Researcher: The target is a bacterial DUF1349 domain-containing protein, and the site is a patch of strands and nearby loops. The binder is a 66-residue minibinder.

Target sequence: MNEPARWSLEDALVIRTDAETDFWQRTHYGFRADNGHFLSAEWTGDFTMETRVRFAPVHQYDQAGLMVRFSEDEWLKASVEFEPEGPARLGAVVTRGGYSDWSTQDFPREQREIELRVRREHATFIVEWRSVWAEWTQLRVAPLQGGAVARVGVYACSPKGEGLEARFENLRIA

Starting binder: SDDDDEQVMRLPFPRREDSPYSDEEFRERALLIARFFADMAGADDDDIEVEDDGEYLNIRIRVRRR

Modelled complex:
Amino acid sequence: MNEPARWSLEDALVIRTDAETDFWQRTHYGFRADNGHFLSAEWTGDFTMETRVRFAPVHQYDQAGLMVRFSEDEWLKASVEFEPEGPARLGAVVTRGGYSDWSTQDFPREQREIELRVRREHATFIVEWRSVWAEWTQLRVAPLQGGAVARVGVYACSPKGEGLEARFENLRIA
Amino acid sequence: SDDDDEQVMRLPFPRREDSPYSDEEFRERALLIARFFADMAGADDDDIEVEDDGEYLNIRIRVRRR
Repeated sequence: MNEPARWSLEDALVIRTDAETDFWQRTHYGFRADNGHFLSAEWTGDFTMETRVRFAPVHQYDQAGLMVRFSEDEWLKASVEFEPEGPARLGAVVTRGGYSDWSTQDFPREQREIELRVRREHATFIVEWRSVWAEWTQLRVAPLQGGAVARVGVYACSPKGEGLEARFENLRIA
Repeated sequence: SDDDDEQVMRLPFPRREDSPYSDEEFRERALLIARFFADMAGADDDDIEVEDDGEYLNIRIRVRRR
């Protein structure tokens, strides 16, 4: 979905984002954006999906991570979002019925690497994260209403300007 | 297979009029992506099936649940 102008698949997936790309529905400012980069496949039923993300952000809100999508109005994304003047925002956005709900926590702005995991148990989605060599920590638990078949994979966005480089390593689903 | 339940991942690749790619390049890029997803799910190249209906290159990947 929305193939970026620059990407490669040599020893890992590398995406360089296009400008003014985002996934957001309405909440707070009324804006809708559904033009982020999402490399996905259809998966039926429960899963555990995880990846290591290495990223080189440039502009505020630059983000890359995991996404589960049923429709424009029903999805989940998880990532570290860059902030130019403070800690980055590790968080998850859950969009249900076309309204986005965002939870965040501080993440060291110098840290350019994270491991993310999303687990599906029926209609429940569990988002977890860890630093390299650390234990998994729960970030969010949320329901989504989309049925058995979901689009699952990796995403990247640059809501302001272009040039985020994101590398996805050890991407797995089971 | 030791697993009675099989999962199939599906990747439809639509042909687009505004595509910058030749048909050969389009197919090569789709297969590159399909191998990426096959590896993600622990499947082999032998598990990748391609069906071309002229409008879509439809890729299916058989995944054995473990």

Modeller: Every structure and binding effect here is a prediction, not an experimental finding. Each variant alters the incumbent, the best binder so far.

Researcher: Leu11, on the binder's first strand, rests against target Ala41. Does Leu11Val compromise binding relative to the start?

Modeller: No, it's a predicted improvement and becomes the incumbent. Valine still meets Ala41, and its branched shape may suit the strand, though no added contact explains the gain.

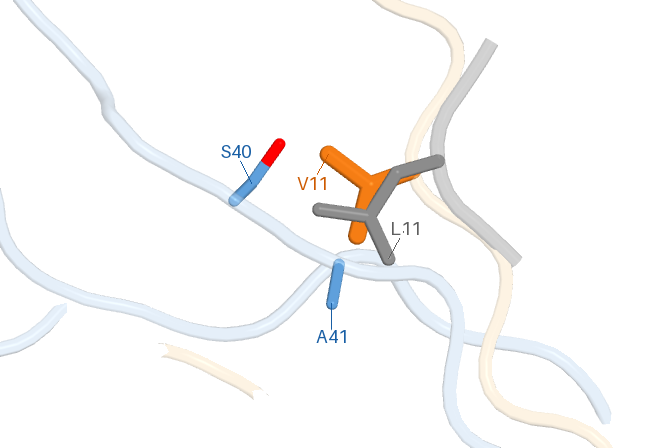
Leu11Val beside target Ser40 and Ala41, with the old side chain gray, the new one orange and target residues blue. Here and below, any dashes link polar atoms that lie close in one sampled model; a bond that most other predictions lack is treated as absent in the text.

Researcher: Binder Arg10 pairs backbones with target Glu42. Met40, on the binder's helix, touches target Met49, Leu171, Arg172 and Ile173. True or false: Arg10Phe with Met40Ser would cost some binding.

Modeller: False; predicted binding rises, and both carry forward. Phe10 keeps the pairing. Ser40 packs only against Leu171 but retains a backbone hydrogen bond to Ile173, which binder Phe37 now reaches. Serine may make room for that ring, but the credit can't be assigned to either mutation.

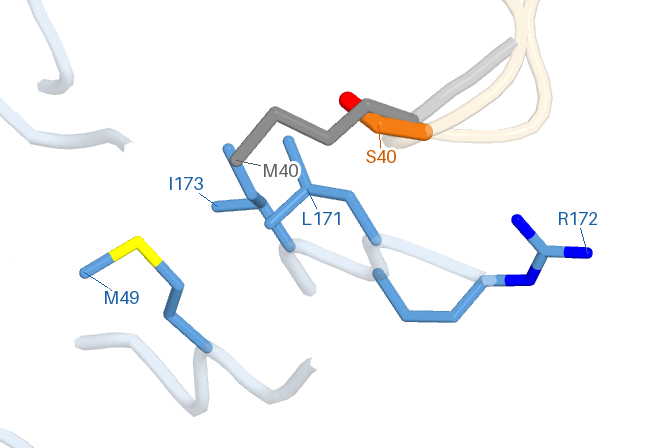
Met40Ser with target Met49, Leu171, Arg172 and Ile173.

Researcher: Asp4, in a binder loop, has no lasting contact with the target. Does Asp4Pro reduce binding?

Modeller: No, predicted binding holds, and the incumbent stays. Proline makes no lasting contact either, probably why it matters little.

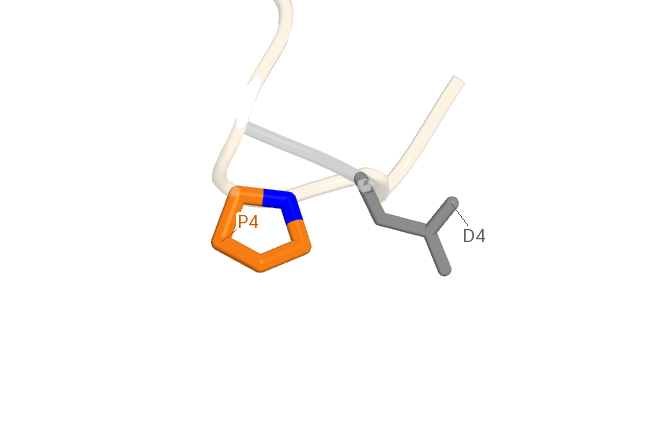
Asp4Pro, with no target residue near enough to draw.

Researcher: On the binder's helix, Phe36 touches target Leu9, Leu13, Leu39 and Leu171, while Phe37 touches target Leu39, Ser40, Ala41 and Ile173. Does Phe36Pro with Phe37Met compromise binding?

Modeller: Yes, severely in the prediction, so both are dropped. The binder can no longer be placed reliably. Proline probably disrupts the helix, and two rings leave a hydrophobic patch at once.

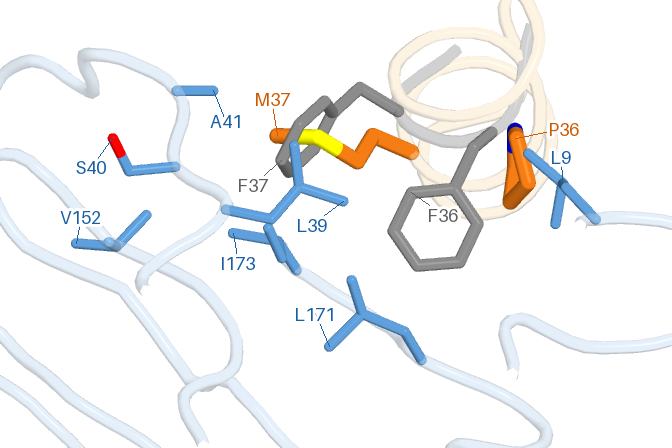
Phe36Pro and Phe37Met laid onto the earlier pose, near target Leu9, Leu39, Ala41, Leu171 and Ile173.

Researcher: Ile33, on the same helix, lies against target Trp7 and Leu39. True or false: Ile33Leu would cost some binding.

Modeller: False; modelled binding is retained, and the incumbent stays. Leucine, equally large and hydrophobic, keeps both partners, which may be enough even though binder Phe36 loses target Leu39 and binder Phe37 loses target Ile173.

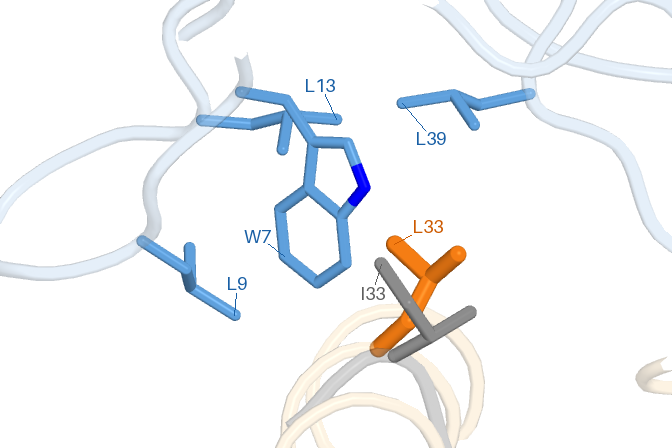
Ile33Leu among target Trp7, Leu9, Leu13 and Leu39.

Researcher: Binder Val11 touches target Ala41. Does Val11Ile, combined with that same Ile33Leu, reduce binding?

Modeller: No, it increases predicted binding, giving a new incumbent. Ile11 keeps Ala41, and Leu33 adds target Met1. Binder Phe13, Leu32 and Phe37 gain target Met1, Leu9 and Gly153, respectively. Since Ile33Leu alone is neutral, the gain probably needs Ile11, branched like valine but larger, perhaps working with Leu33.

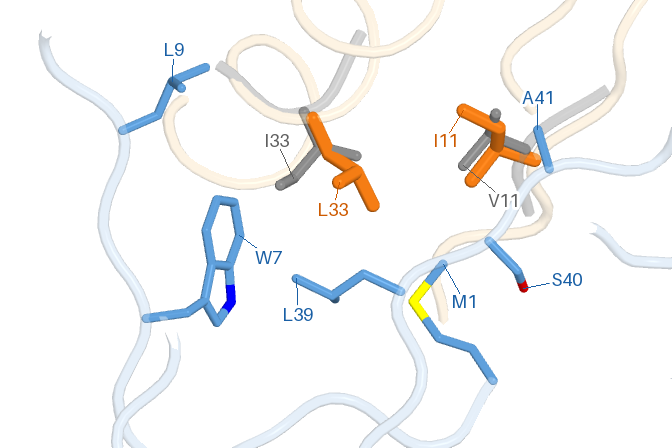
Val11Ile and Ile33Leu with target Met1, Trp7, Leu39 and Ala41.

Researcher: Phe13, on the binder's first strand, touches target Met1 and Glu3. Leu32, on its helix, touches target Trp7 and Leu9. Does Phe13Trp with Leu32Met compromise binding?

Modeller: No, it's predicted to match the incumbent, which stays. Both keep their partners, suggesting some freedom in hydrophobic shape here.

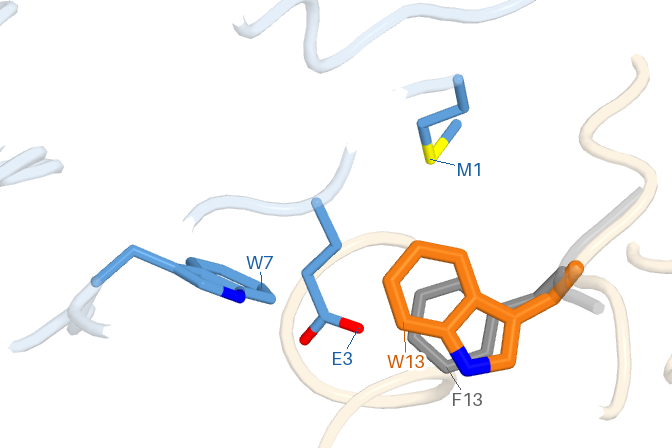
Phe13Trp beside target Met1, Glu3 and Trp7.

Researcher: Binder Phe36 now touches target Leu9, Leu13 and Leu171, while Glu55, in a binder loop, has no stable target partner. True or false: Phe36Leu with Glu55Arg would cost some binding.

Modeller: False; computed binding is retained, though neither is adopted. Leu36 meets the same leucines and Arg55 stays unengaged, so position 36 apparently doesn't need an aromatic ring.

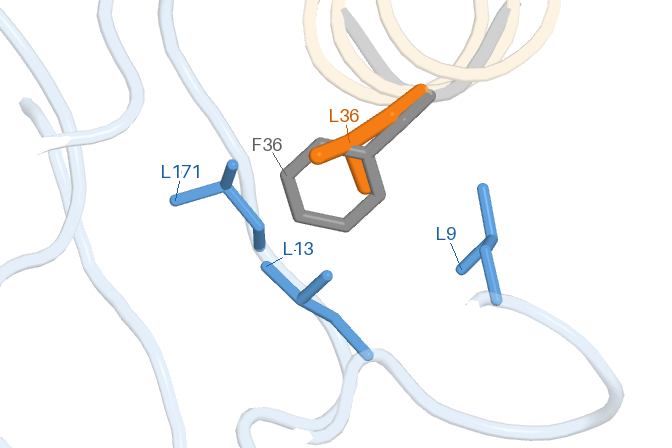
Phe36Leu among target Leu9, Leu13 and Leu171.

Researcher: Binder Phe37 sits against target Leu39, Ser40, Ala41, Gly153, Leu171 and Ile173. Does Phe37Leu reduce binding?

Modeller: Yes, it reduces predicted binding, so Phe37 stays. Leucine reaches only Leu39, and is probably too small to fill the space the ring occupies.

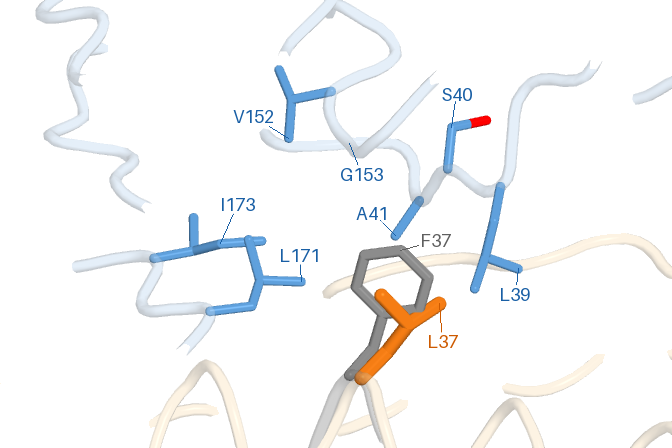
Phe37Leu with target Leu39, Ser40, Ala41, Gly153, Leu171 and Ile173.

Researcher: Val8, on the binder's first strand, grazes target Glu42, and Asp45, in a binder loop, makes no persistent contact. Does Val8Ile with Asp45Glu compromise binding?

Modeller: No, the prediction is about level, and the incumbent stays. Ile8 still only grazes Glu42 and Glu45 remains free, so both look peripheral. Binder Met9 loses target Ala41 without evident cost.

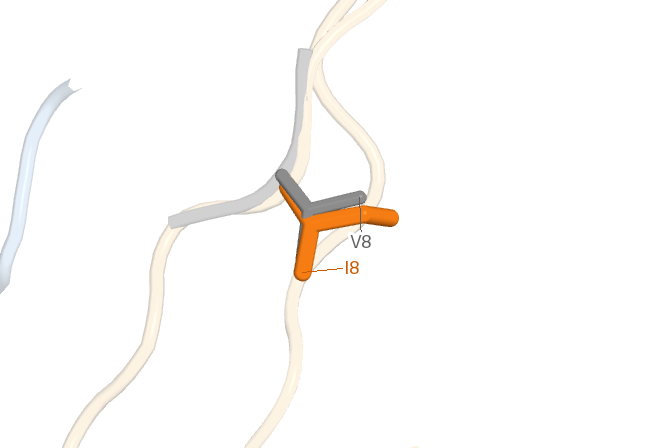
Val8Ile, with no target residue close enough to show.

Researcher: Gln7, on the binder's first strand, touches target Trp43 and hydrogen-bonds to the backbone of target Thr44. Arg29, on the binder's helix, forms a salt bridge with target Glu3 and leans on target Trp7. True or false: Gln7Asp with Arg29Gln would cost some binding.

Modeller: True, much predicted binding is lost, and both are discarded. Asp7 has no lasting contact. Gln29 touches and hydrogen-bonds to Trp7, but the salt bridge is gone. Losing either polar anchor could be responsible.

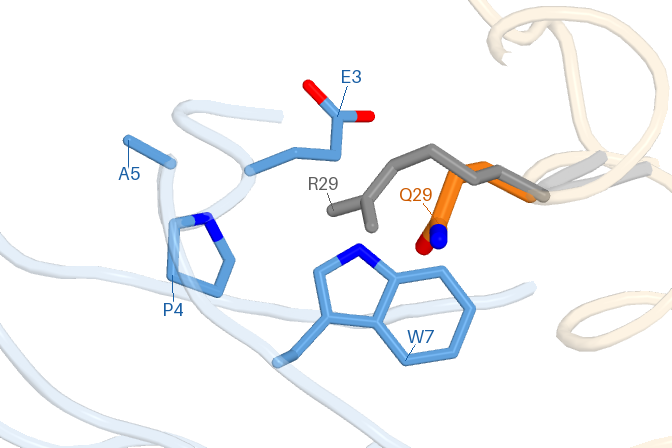
Arg29Gln near target Glu3, Pro4, Ala5 and Trp7.

Researcher: Back at binder Val8, which brushes target Glu42, does Val8Ile alone reduce binding?

Modeller: No, modelled binding holds, and the incumbent is unchanged. The contact stays marginal, so the extra carbon seems to add little.

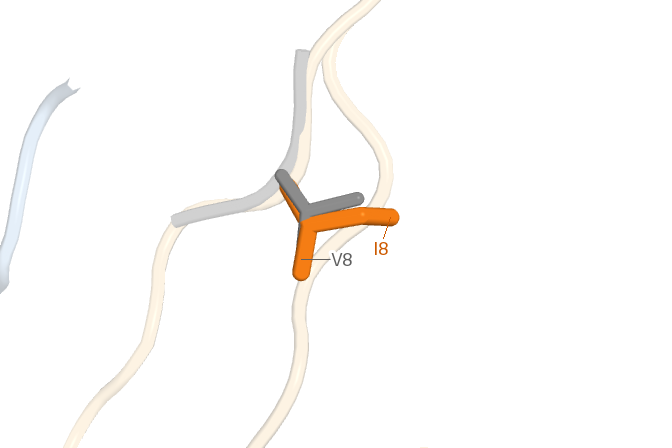
Val8Ile, without any target residue in drawing range.

Researcher: On the binder's first strand, Met9 touches target Ala41 and Trp43, and Phe10 lies against target Glu42, backbones paired. Does Met9Leu with Phe10Glu compromise binding?

Modeller: Yes, it's predicted to compromise it greatly, and neither is kept. Leu9 retains both partners and the pairing survives, but Glu10 puts a negative charge beside Glu42. Repulsion is a plausible cause, though Leu9 may contribute, and Val63, on the binder's third strand, loses target Trp43.

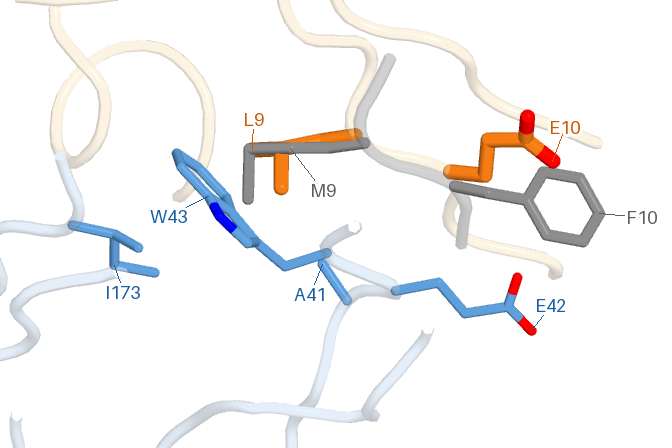
Met9Leu and Phe10Glu with target Ala41, Glu42, Trp43 and Ile173.

Researcher: Binder Phe10 has that Glu42 contact, and binder Leu33 touches target Met1, Trp7 and Leu39. True or false: Phe10Ile with Leu33Ala would cost some binding.

Modeller: True, the computed loss is large, so the incumbent stays. Ile10 keeps its pairing and packing, whereas Ala33 only skims Leu39. A gap under the helix is the likelier cause, although neither mutation is isolated.

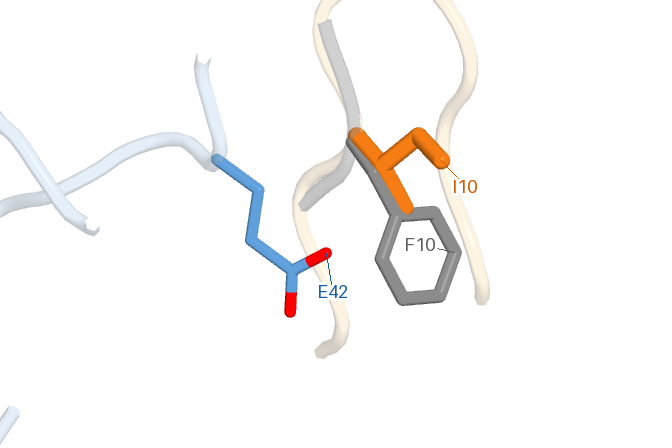
Phe10Ile beside target Glu42.

Researcher: With binder Phe10 on target Glu42, and binder Phe37 in the patch around target Leu39, does Phe10Arg with Phe37Tyr reduce binding?

Modeller: No, predicted binding holds, without displacing the incumbent. Arg10 keeps the Glu42 contacts. Tyr37 preserves the ring's packing and adds hydrogen bonds to the backbones of target Leu39 and Val154. These may only repay the cost of burying a hydroxyl, or the mutations may offset each other.

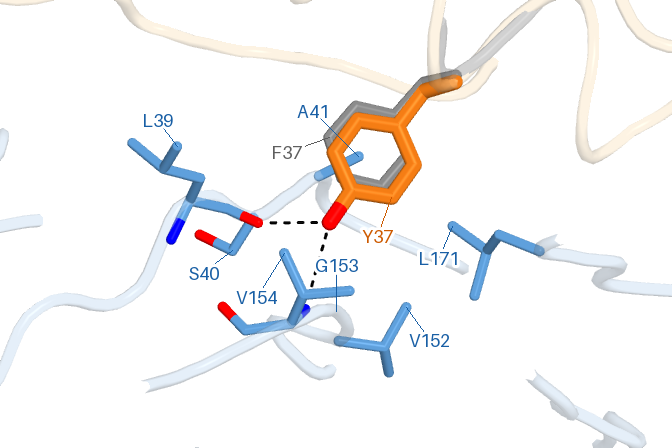
Phe37Tyr with target Leu39, Ala41, Gly153, Val154 and Leu171.

Researcher: Pro12, on the binder's first strand, just brushes target Met1, while binder Leu33 meets target Met1, Trp7 and Leu39. Does Pro12Gly with Leu33Met compromise binding?

Modeller: Yes, predicted binding weakens, and both are dropped. Met33 keeps Trp7 and Leu39, but binder positions 12, 13 and 33 all lose Met1. Both replacements are more flexible, which may loosen the packing.

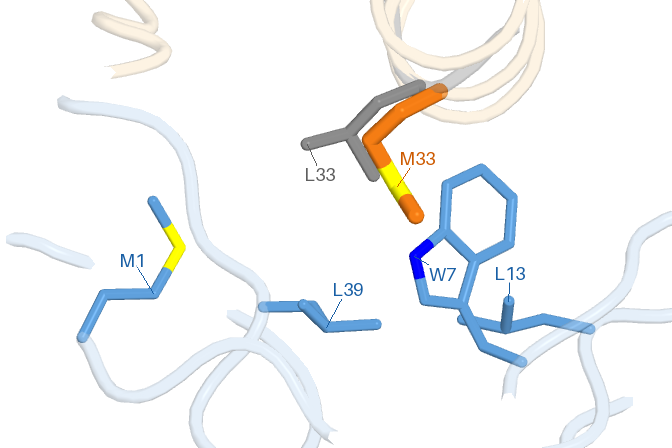
Leu33Met among target Met1, Trp7, Leu13 and Leu39.

Researcher: Binder Gln7 engages target Trp43 and Thr44, and binder Ile11 rests on target Ala41. True or false: Gln7Leu with Ile11Tyr would cost some binding.

Modeller: True, modelled binding falls sharply, and neither is kept. Leu7 still touches Trp43, but its side chain cannot hydrogen-bond to Thr44. Tyr11 meets target Ser40 instead of Ala41, perhaps because it is too bulky. Either could explain the loss.

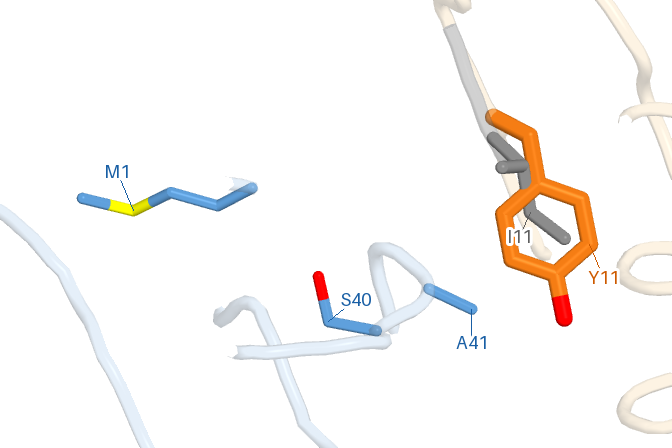
Ile11Tyr near target Met1, Ser40 and Ala41.

Researcher: Which design is best overall?

Modeller: The incumbent carrying Arg10Phe, Leu11Ile, Ile33Leu and Met40Ser. It is predicted to bind far better than the start, with a confidently modelled interface.

Its sequence: SDDDDEQVMFIPFPRREDSPYSDEEFRERALLLARFFADSAGADDDDIEVEDDGEYLNIRIRVRRR

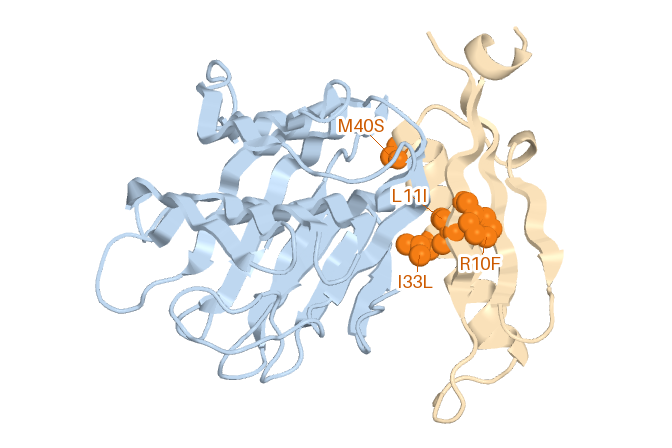
The final complex, with the target pale blue, the binder pale orange and side chains differing from the start as orange spheres.

Researcher: What does this target want from a binder?

Modeller: The predictions favor a strand paired with target Glu42 and a helix covering the hydrophobic patch around target Trp7, Leu39 and Leu171. Along the binder's strand, they favor Gln7 bonding to target Thr44, Met9 against target Trp43, and branched Ile11 on target Ala41. Position 10 accepts phenylalanine or arginine.

On the binder's helix, they favor an aromatic ring at 37, leucine-sized bulk at 33, hydrophobic side chains at 32 and 36, and Arg29 opposite target Glu3. Serine suffices at 40, where the hydrogen bond uses the backbone.

They disfavor shrinking Phe37 to leucine. Less certainly, because these come from paired mutations, they argue against proline at 36, alanine at 33, glycine at 12, tyrosine at 11, negative charge at 10, and giving up the polar contacts of Gln7 and Arg29.